# Fitting a minibinder to a helix and loop of a bacterial thioesterase

The target, a bacterial PaaI family thioesterase, presents a site of mixed chemistry. Nonpolar side chains on its helices lie beside a loop that combines greasy residues, charges and backbone groups available for hydrogen bonding. A binder has to cover the nonpolar surface without stranding the polar groups. All structures and binding outcomes here come from computational prediction, not from measurement.

Target sequence: MEHVPANFEAIAPAAEEQIKNIIKQAPYPKFLGLYFEEVRKDYARMRLPYRPELNQPAGIVHGGALASLIDTAVVGAIFSNVGETFPKRIVTIDMHIHYMGAVTEKDVICHASVRRRGRSIVFLQTEAVDEDGKAVAHGELSYMLQA

Starting binder, 84 residues: SEEELEEFRRIIEIFFREAGVNLSPDQLDRMVRLAVEAVDEGANPYVVRLLFIFFALKAKQKGMTPDEILDAFEEEIRRLAKDR

Computed backbone of the complex, before any changes:
């Protein structure tokens, strides 16, 4: 599966910096070591740095860690572009993940993009690849925006 | 701390300047004070920080004046403190 091309509009550098900083300080993303490498309008790229603690018993990166990467990465894409009303709370409605390749002792990079912004629901797609560009997982997500 | 507040103030100023909005020192001080008051009243600090991102992006997208930004920001941040 090919990488999603990064042909997205830039956002204000200070806004990108703040999205990155918030995630680095958030308890669960910080615990996993998740961080954004890039945030553009309707797009974010997030890295999961490899650690042995992420492994399932057979020594491959746990599917739960990959799911956490995917679910967190979409938050950057959601907040990178805005509608008329501030969404004081966002809630995952649905997350479908197809795991396509094992990861052994490598970082994973998730490309998250907005597929559609409705008034109350954002639909997202994700592509996770290892640091060599090999396909790892594909995700389809929807989020409810609550004012 | 005073150092953290001054850094936060500087970040917000750069933030809106990059969005094409030059806040006066008094307007900037007011935004910072409203945010601090909201957190002191129990608003979630992460939600307050997301609100700043929202308004910076909205200001750039819609070409809002400083007064329009400040009025809308005050309305929303007071709502967040109230709903905690």
């Amino acid at each position: 599966m090919e990488h999603v091309p990064a042909n997205f509009e830039a956002i204000a550098p200070a806004a990108e910096e703040q999205i990155k900083n918030i995630i680095k300080q958030a308890p669960y993303p910080k615990f996993l070591g998740l961080y954004f490498e890039e945030v553009r309008k309707d797009y974010a790229r997030m890295r999961l740095p490899y650690r042995p603690e992420l492994n399932q018993p057979a020594g491959i990166v746990h599917g739960g860690a990959l799911a956490s990467l995917i679910d967190t990465a979409v938050v950057g894409a959601i907040f990178s572009n805005v509608g008329e009303t501030f969404p004081k709370r966002i809630v995952t409605i649905d997350m479908h993940i197809h795991y396509m390749g094992a990861v052994t002792e490598k970082d994973v990079i998730c490309h998250a993009s907005v597929r559609r912004r409705g008034r109350s629901i954002v639909f997202l797609q994700t592509e996770a690849v290892d640091e060599d560009g090999k396909a790892v997982a594909h995700g389809e997500l929807s989020y409810m925006l609550q004012a | 701390s005073e150092e953290e507040l001054e850094e936060f103030r500087r970040i917000i100023e750069i933030f809106f300047r990059e969005a094409g909005v030059n806040l006066s020192p008094d307007q900037l001080d007011r935004m910072v004070r409203l945010a601090v008051e909201a957190v002191d009243e129990g608003a979630n600090p992460y939600v307050v920080r997301l609100l700043f991102i929202f308004f910076a992006l909205k200001a750039k997208q819609k070409g809002m004046t400083p007064d329009e930004i400040l009025d809308a920001f005050e309305e929303e941040i007071r709502r967040l403190a109230k709903d905690r």

Every substitution is in the binder. Each variant is built on, and compared with, the working design, meaning the best one so far.

## Binder helix 1 and the two ends of the site

The first variant combines F15I and E76F. Phe15, on helix 1, rests against target Ala14 and Gln18, while Glu76, on helix 4, only grazes target Phe86. Predicted affinity falls. The variant cannot be placed on the target with confidence, so there are no new contacts to explain the loss.

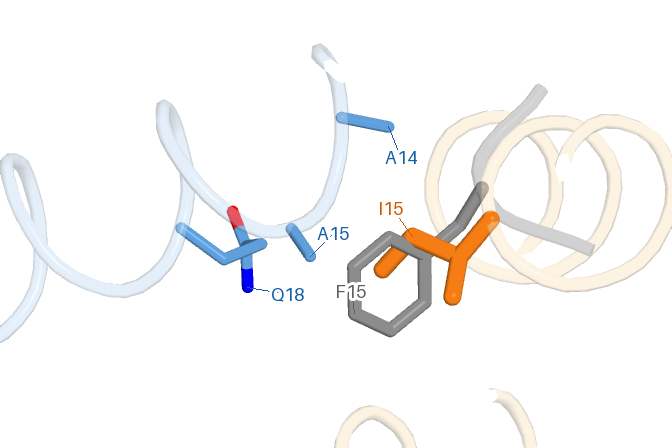
F15I beside target Ala14, Ala15 and Gln18, with the old side chain gray, the new one orange and target residues blue. Each close-up shows one of several predicted models, with close polar atoms joined by dashes; some don't hold up in repeat predictions, and the text doesn't count them.

F54Y and K58R both lie on helix 3, facing the target loop. Phe54 contacts target Val82, Thr85 and Phe86, and Lys58 hydrogen-bonds to the backbone of target Glu84. This variant ranks lower. Both new side chains bond to the target backbone at Gly83 and Glu84, but Tyr54 gives up Thr85. The added bonds may not repay the cost of taking polar groups out of water.

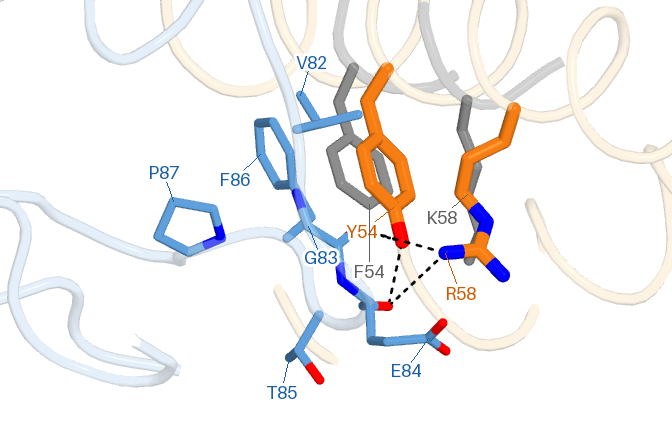
F54Y and K58R with the target stretch from Val82 to Pro87.

Next come R49Y and F54M. Arg49 lies against target Ile22 and hydrogen-bonds to target Gln25, and Phe54 covers the loop as before. The modelled interface deteriorates sharply, and no reliable binding mode emerges. Exchanging a rigid ring for flexible methionine could loosen the fit, though the loss of arginine may matter as much.

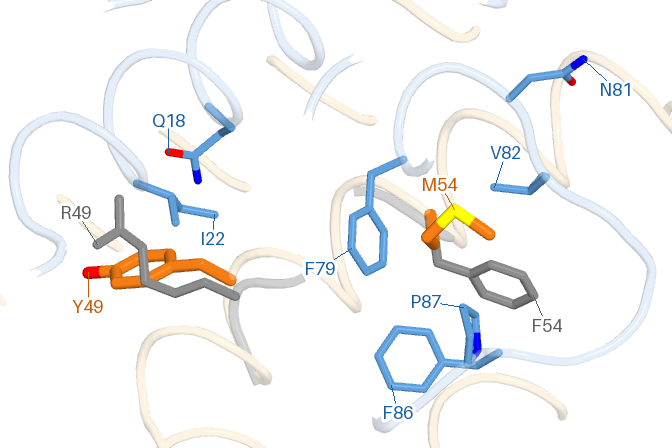
R49Y and F54M, laid onto the earlier design's pose, near target Gln18, Ile22, Val82 and Phe86.

E18R and K60R place two arginines near the start of the target's first helix. Glu18 touches target Pro13 and Ala14 and hydrogen-bonds to the Ala14 backbone; Lys60 just brushes target Ala12. The result is a much poorer predicted binder, of uncertain placement. The first turn of a helix exposes backbone NH groups, which a carboxylate can accept bonds from and arginine cannot, so losing this cap is a plausible cause.

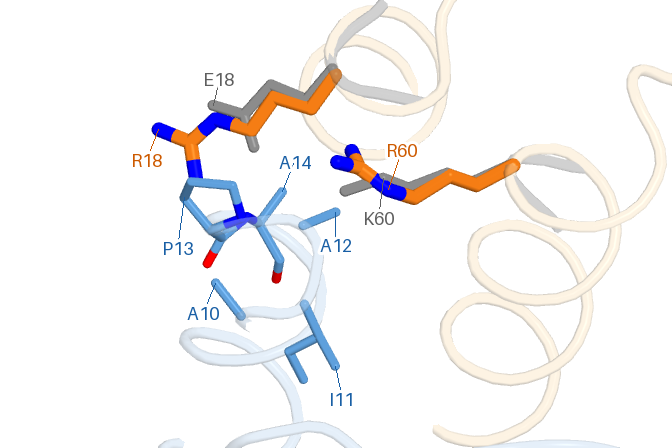
E18R and K60R, laid onto the earlier design's pose, beside target Ala10 to Ala14.

E18L replaces the same glutamate with a nonpolar residue, and Q61K replaces a glutamine that hydrogen-bonds to target Asn81. Predicted affinity falls steeply, again without a dependable pose. Leucine cannot cap a helix either, which fits the same explanation, although Q61K may contribute.

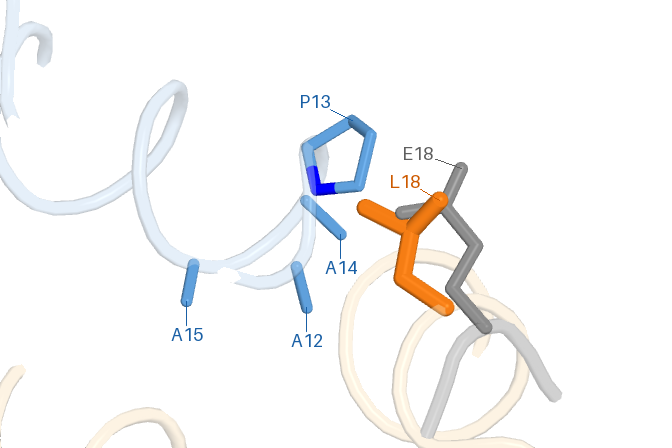
E18L, laid onto the earlier design's pose, beside target Ala12 to Ala15.

## Binder helix 3 along the nonpolar surface

Y46N and L50F alter neighbouring turns of helix 3. Tyr46 lies over target Gln25, Ala26 and Pro27 and bonds to the Gln25 backbone, while Leu50 sits among target Ile22, Phe79 and Phe86. Predicted affinity rises, and this variant becomes the working design. Asn46 touches only target Ile22, and Phe50 keeps all three of the leucine's partners. A larger ring probably fills this aromatic patch more fully, but the two substitutions cannot be credited separately.

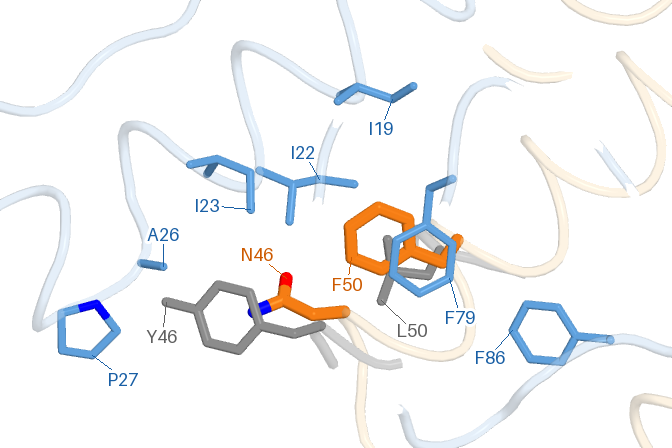
L50F and Y46N with target Ile22, Ala26, Pro27, Phe79 and Phe86.

R49V and F50Y follow. Arg49 now hydrogen-bonds to target Gln18 and Asn21 while leaning on Ile22, and Phe50 occupies the patch just described. The pair ranks lower. Val49 touches target Gln18 and Ile22 without hydrogen bonds, Tyr50 keeps the same neighbours, and binder Ile53 slips from target Gln18 and Ile19 to Ala15. Lost polar contacts or a hydroxyl in greasy surroundings could account for this.

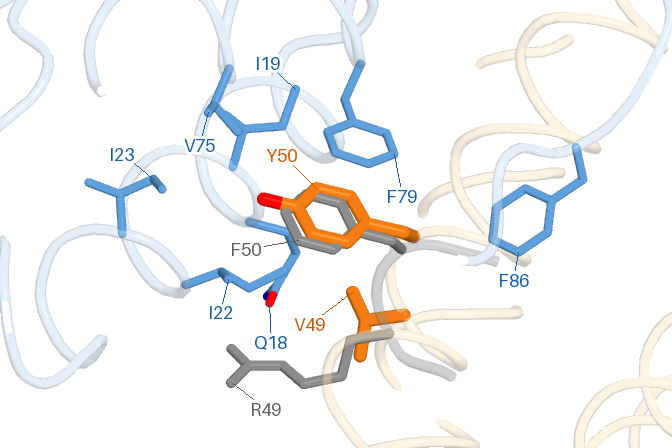
F50Y and R49V with target Gln18, Ile22, Phe79 and Phe86.

Farther along the helix, L57M and Q61R replace a leucine touching target Ala15, Ser80 and Val82 and the glutamine bonded to target Asn81. The modelled interface deteriorates. Met57 trades target Ala15 for Ile11, and Arg61 bonds to the target backbone at Val82 and Gly83 instead of to Asn81. Binder Glu18 also leaves target Pro13, and Ile53 leaves target Ile19, suggesting that the longer side chains unsettle the binder's seating.

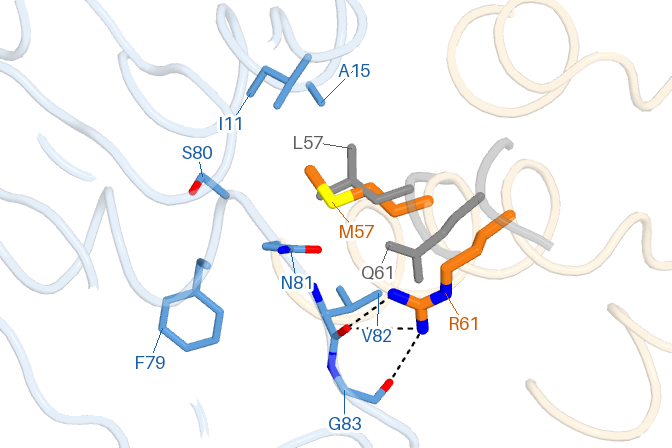
L57M and Q61R with target Ile11, Ala15 and Ser80 to Gly83.

F15L and V47W act at opposite ends of the interface. Phe15 meets target Ala14 and Gln18, and Val47 meets target Phe86 and Lys88. Predicted affinity rises sharply, and both substitutions enter the working design. Leu15 settles against target Ala14 and Ala15. Trp47 spreads across target Phe79, Phe86, Lys88, Arg89 and Ile90 and hydrogen-bonds to the backbone at Pro87 and Lys88. Its broad ring and NH group make it the likelier source of the gain, though it is not tested alone.

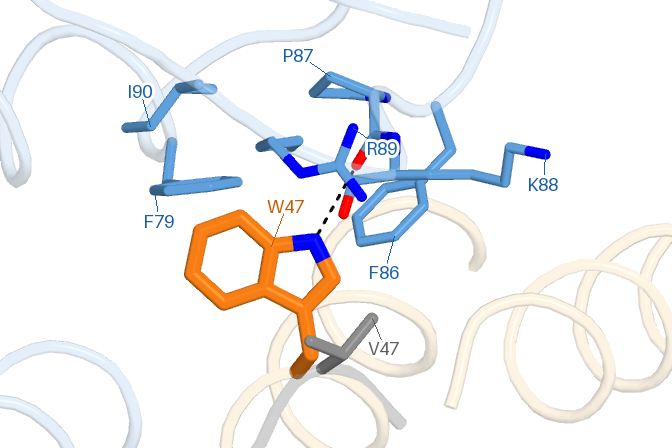
V47W with target Phe79 and Phe86 to Ile90.

## Around the target loop and Lys88

In the next variant, R49L and L57R swap residue types between two positions. Arg49 at this stage rests on target Ile22, and Leu57 on target Ser80 and Val82. This is a poorer predicted binder. Leu49 keeps Ile22, while Arg57 bonds to target Asn81 and the Val82 backbone. Binder Lys62 gains a salt bridge to target Glu84, but Gln61 loses target Asn81 and Lys58 loses target Val82. Arginine seems to displace existing contacts as it makes its own.

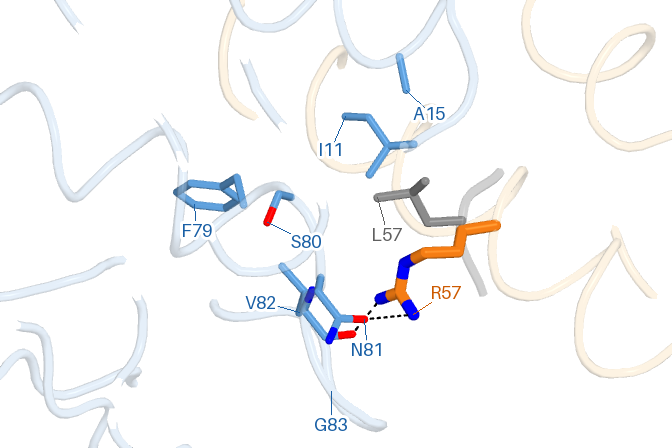
L57R with target Ala15, Ser80, Asn81 and Val82.

A81V and D83A both fall on helix 4. Ala81 has no lasting contact with the target, whereas Asp83 forms a salt bridge with target Lys88. Predicted affinity is essentially unchanged, and the working design stays as it is. Val81 remains off the interface, and Ala83 still touches Lys88. The salt bridge appears dispensable, perhaps because water competes well for charges at the rim.

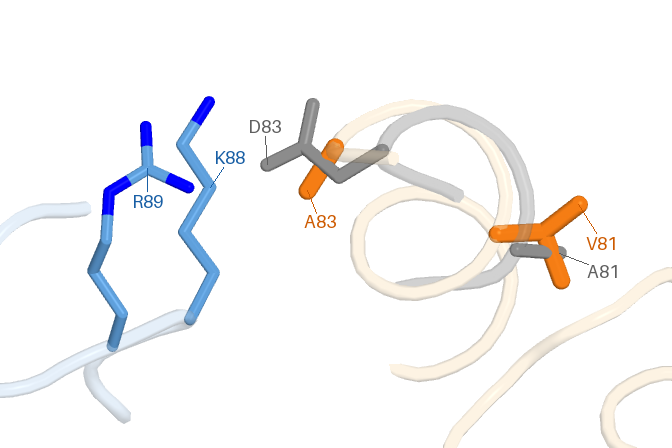
D83A and A81V with target Lys88 and Arg89.

L57R returns with E75S, replacing the leucine on target Ser80 and Val82 and a glutamate that makes no consistent target contact. The variant ranks lower. Arg57 again bonds to target Asn81 and the Val82 backbone, and the Gln61 and Lys58 contacts again disappear. Since Ser75 also stays clear of the target, L57R is the probable cause.

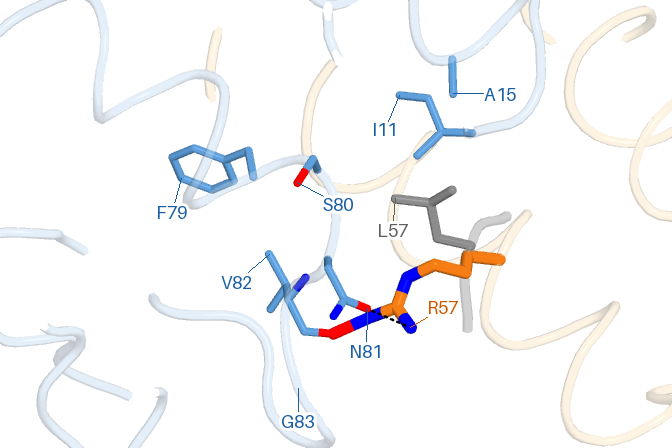
L57R with target Ile11, Ala15 and Phe79 to Gly83.

## Binder helices 1 and 3 side by side

E18D and L51I are both conservative substitutions. Glu18 spans target Ala12, Pro13 and Ala14 and bonds to the Ala14 backbone, and Leu51 touches target Phe86. Predicted affinity falls. Asp18 preserves the hydrogen bond but loses Ala12 and Pro13, while Ile51 retains Phe86. Glutamate's length may therefore matter along with its charge, though isoleucine's different branching could also cost something.

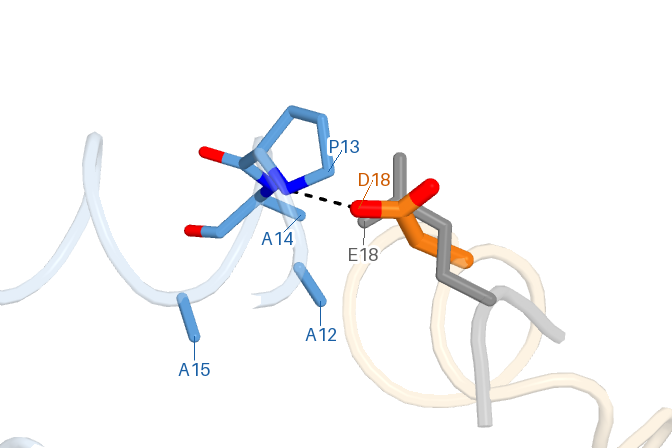
E18D with target Ala12 to Ala15.

I11S is paired with L57R. Binder Ile11 lies against target Gln18, and Leu57 against target Ser80 and Val82. The variant ranks far lower. Ser11 scarcely reaches Gln18, and Arg57 rearranges the loop contacts as before. The drop exceeds those of the other L57R variants, which suggests that the nonpolar bulk of binder Ile11 supports the interface or the fold.

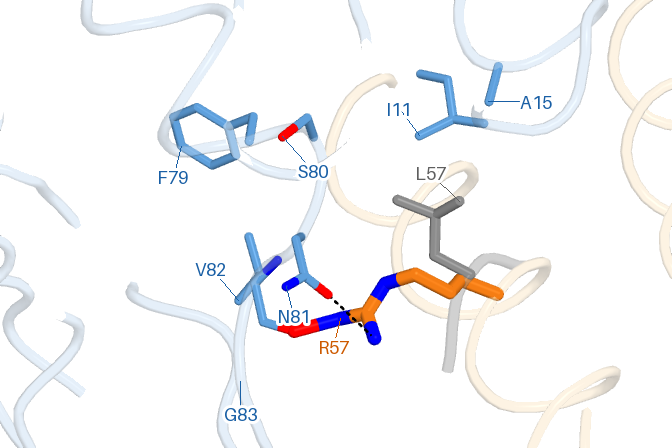
L57R beside target Ser80, Asn81, Val82 and Gly83.

F50I and L51F move an aromatic ring one position along helix 3. Phe50 contacts target Ile22, Phe79 and Phe86, and Leu51 contacts only Phe86. The modelled interface deteriorates badly. Both new residues keep the same partners, so the contacts alone do not explain it. The ring may simply fit better at position 50, where it faces all three.

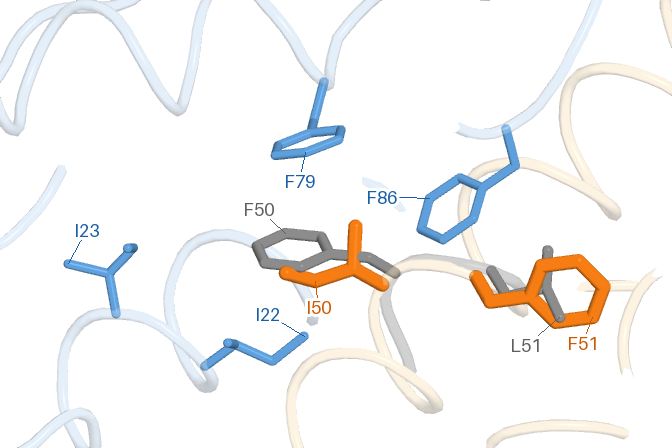
F50I and L51F with target Ile22, Ile23, Phe79 and Phe86.

I53L and L57W change an isoleucine on target Gln18 and Ile19 and the leucine on target Ser80 and Val82. The outcome is a much poorer predicted binder. Leu53 shifts to target Ala15 and Ile19, and Trp57 touches only target Val82. Gln61 and Lys58 lose their partners just as they do with arginine, hinting that position 57 has little room for a larger side chain.

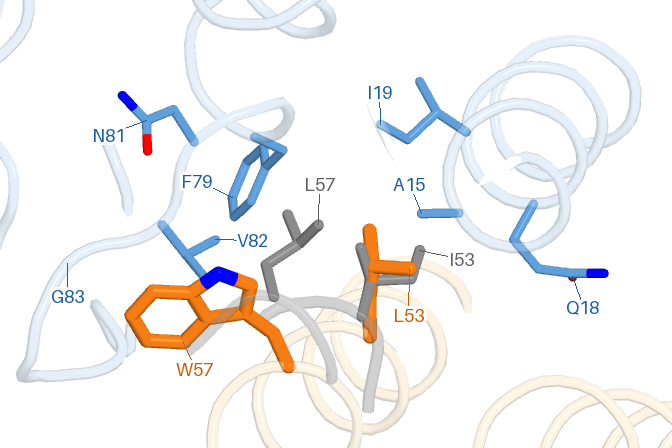
I53L and L57W with target Ala15, Gln18, Ile19, Asn81 and Val82.

L15I and E18R both sit on helix 1. Leu15 touches target Ala14 and Ala15, and Glu18 covers target Ala12 to Ala14 with its backbone hydrogen bond. Predicted affinity falls steeply. Ile15 keeps only Ala14, Arg18 makes just a glancing contact with target Pro13, and the distant Lys58 and Gln61 contacts go too. Loss of the helix cap again fits, with isoleucine possibly adding to the damage.

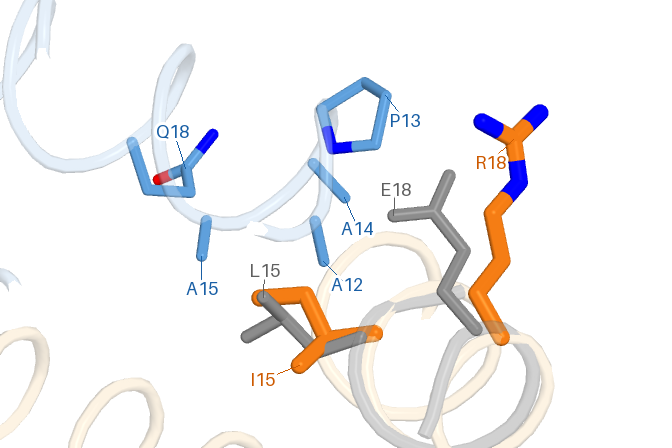
E18R and L15I with target Ala12 to Ala15 and Gln18.

## What the target asks of a binder

The best design overall carries F15L, Y46N, V47W and L50F. It ranks far higher than the starting binder, and its interface is predicted with confidence.

Final binder: SEEELEEFRRIIEILFREAGVNLSPDQLDRMVRLAVEAVDEGANPNWVRFLFIFFALKAKQKGMTPDEILDAFEEEIRRLAKDR

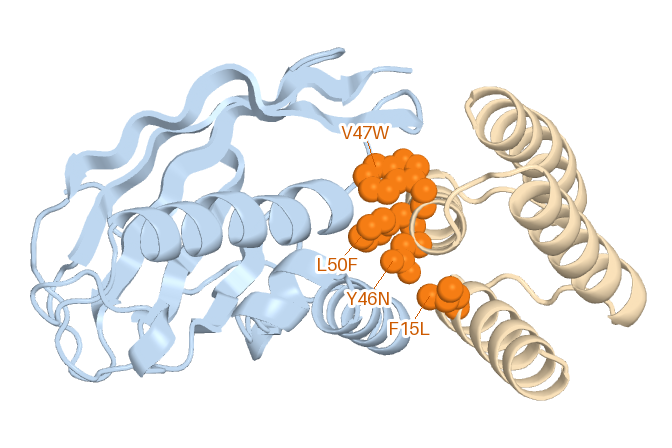
The final complex, with the target pale blue, the binder pale orange and side chains that differ from the start as orange spheres.

The predictions favor an aromatic centre on binder helix 3. Trp47 reaches from target Phe79 and Phe86 to Ile90 and bonds to the backbone, Phe50 sits among target Ile22, Phe79 and Phe86, and Phe54 covers the loop. Leu51, Ile53 and Leu57 supply medium-sized nonpolar side chains around them. On helix 1, the favored residues are Ile11, Leu15 and a glutamate at 18 that caps the target helix at Ala14. Among the polar positions, Gln61 pairs with target Asn81, every variant replacing Arg49 ranks lower, and the salt bridge from Asp83 looks optional.

The predictions argue against replacing Glu18, shrinking Ile11, putting isoleucine at 15, adding hydroxyls to Phe50 or Phe54, and placing longer, bulkier or charged residues at 57. These preferences are inferred from paired substitutions, so each is tentative. Together they suggest that close nonpolar fit and a few well-placed backbone hydrogen bonds count for more at this site than additional polar contacts around the loop.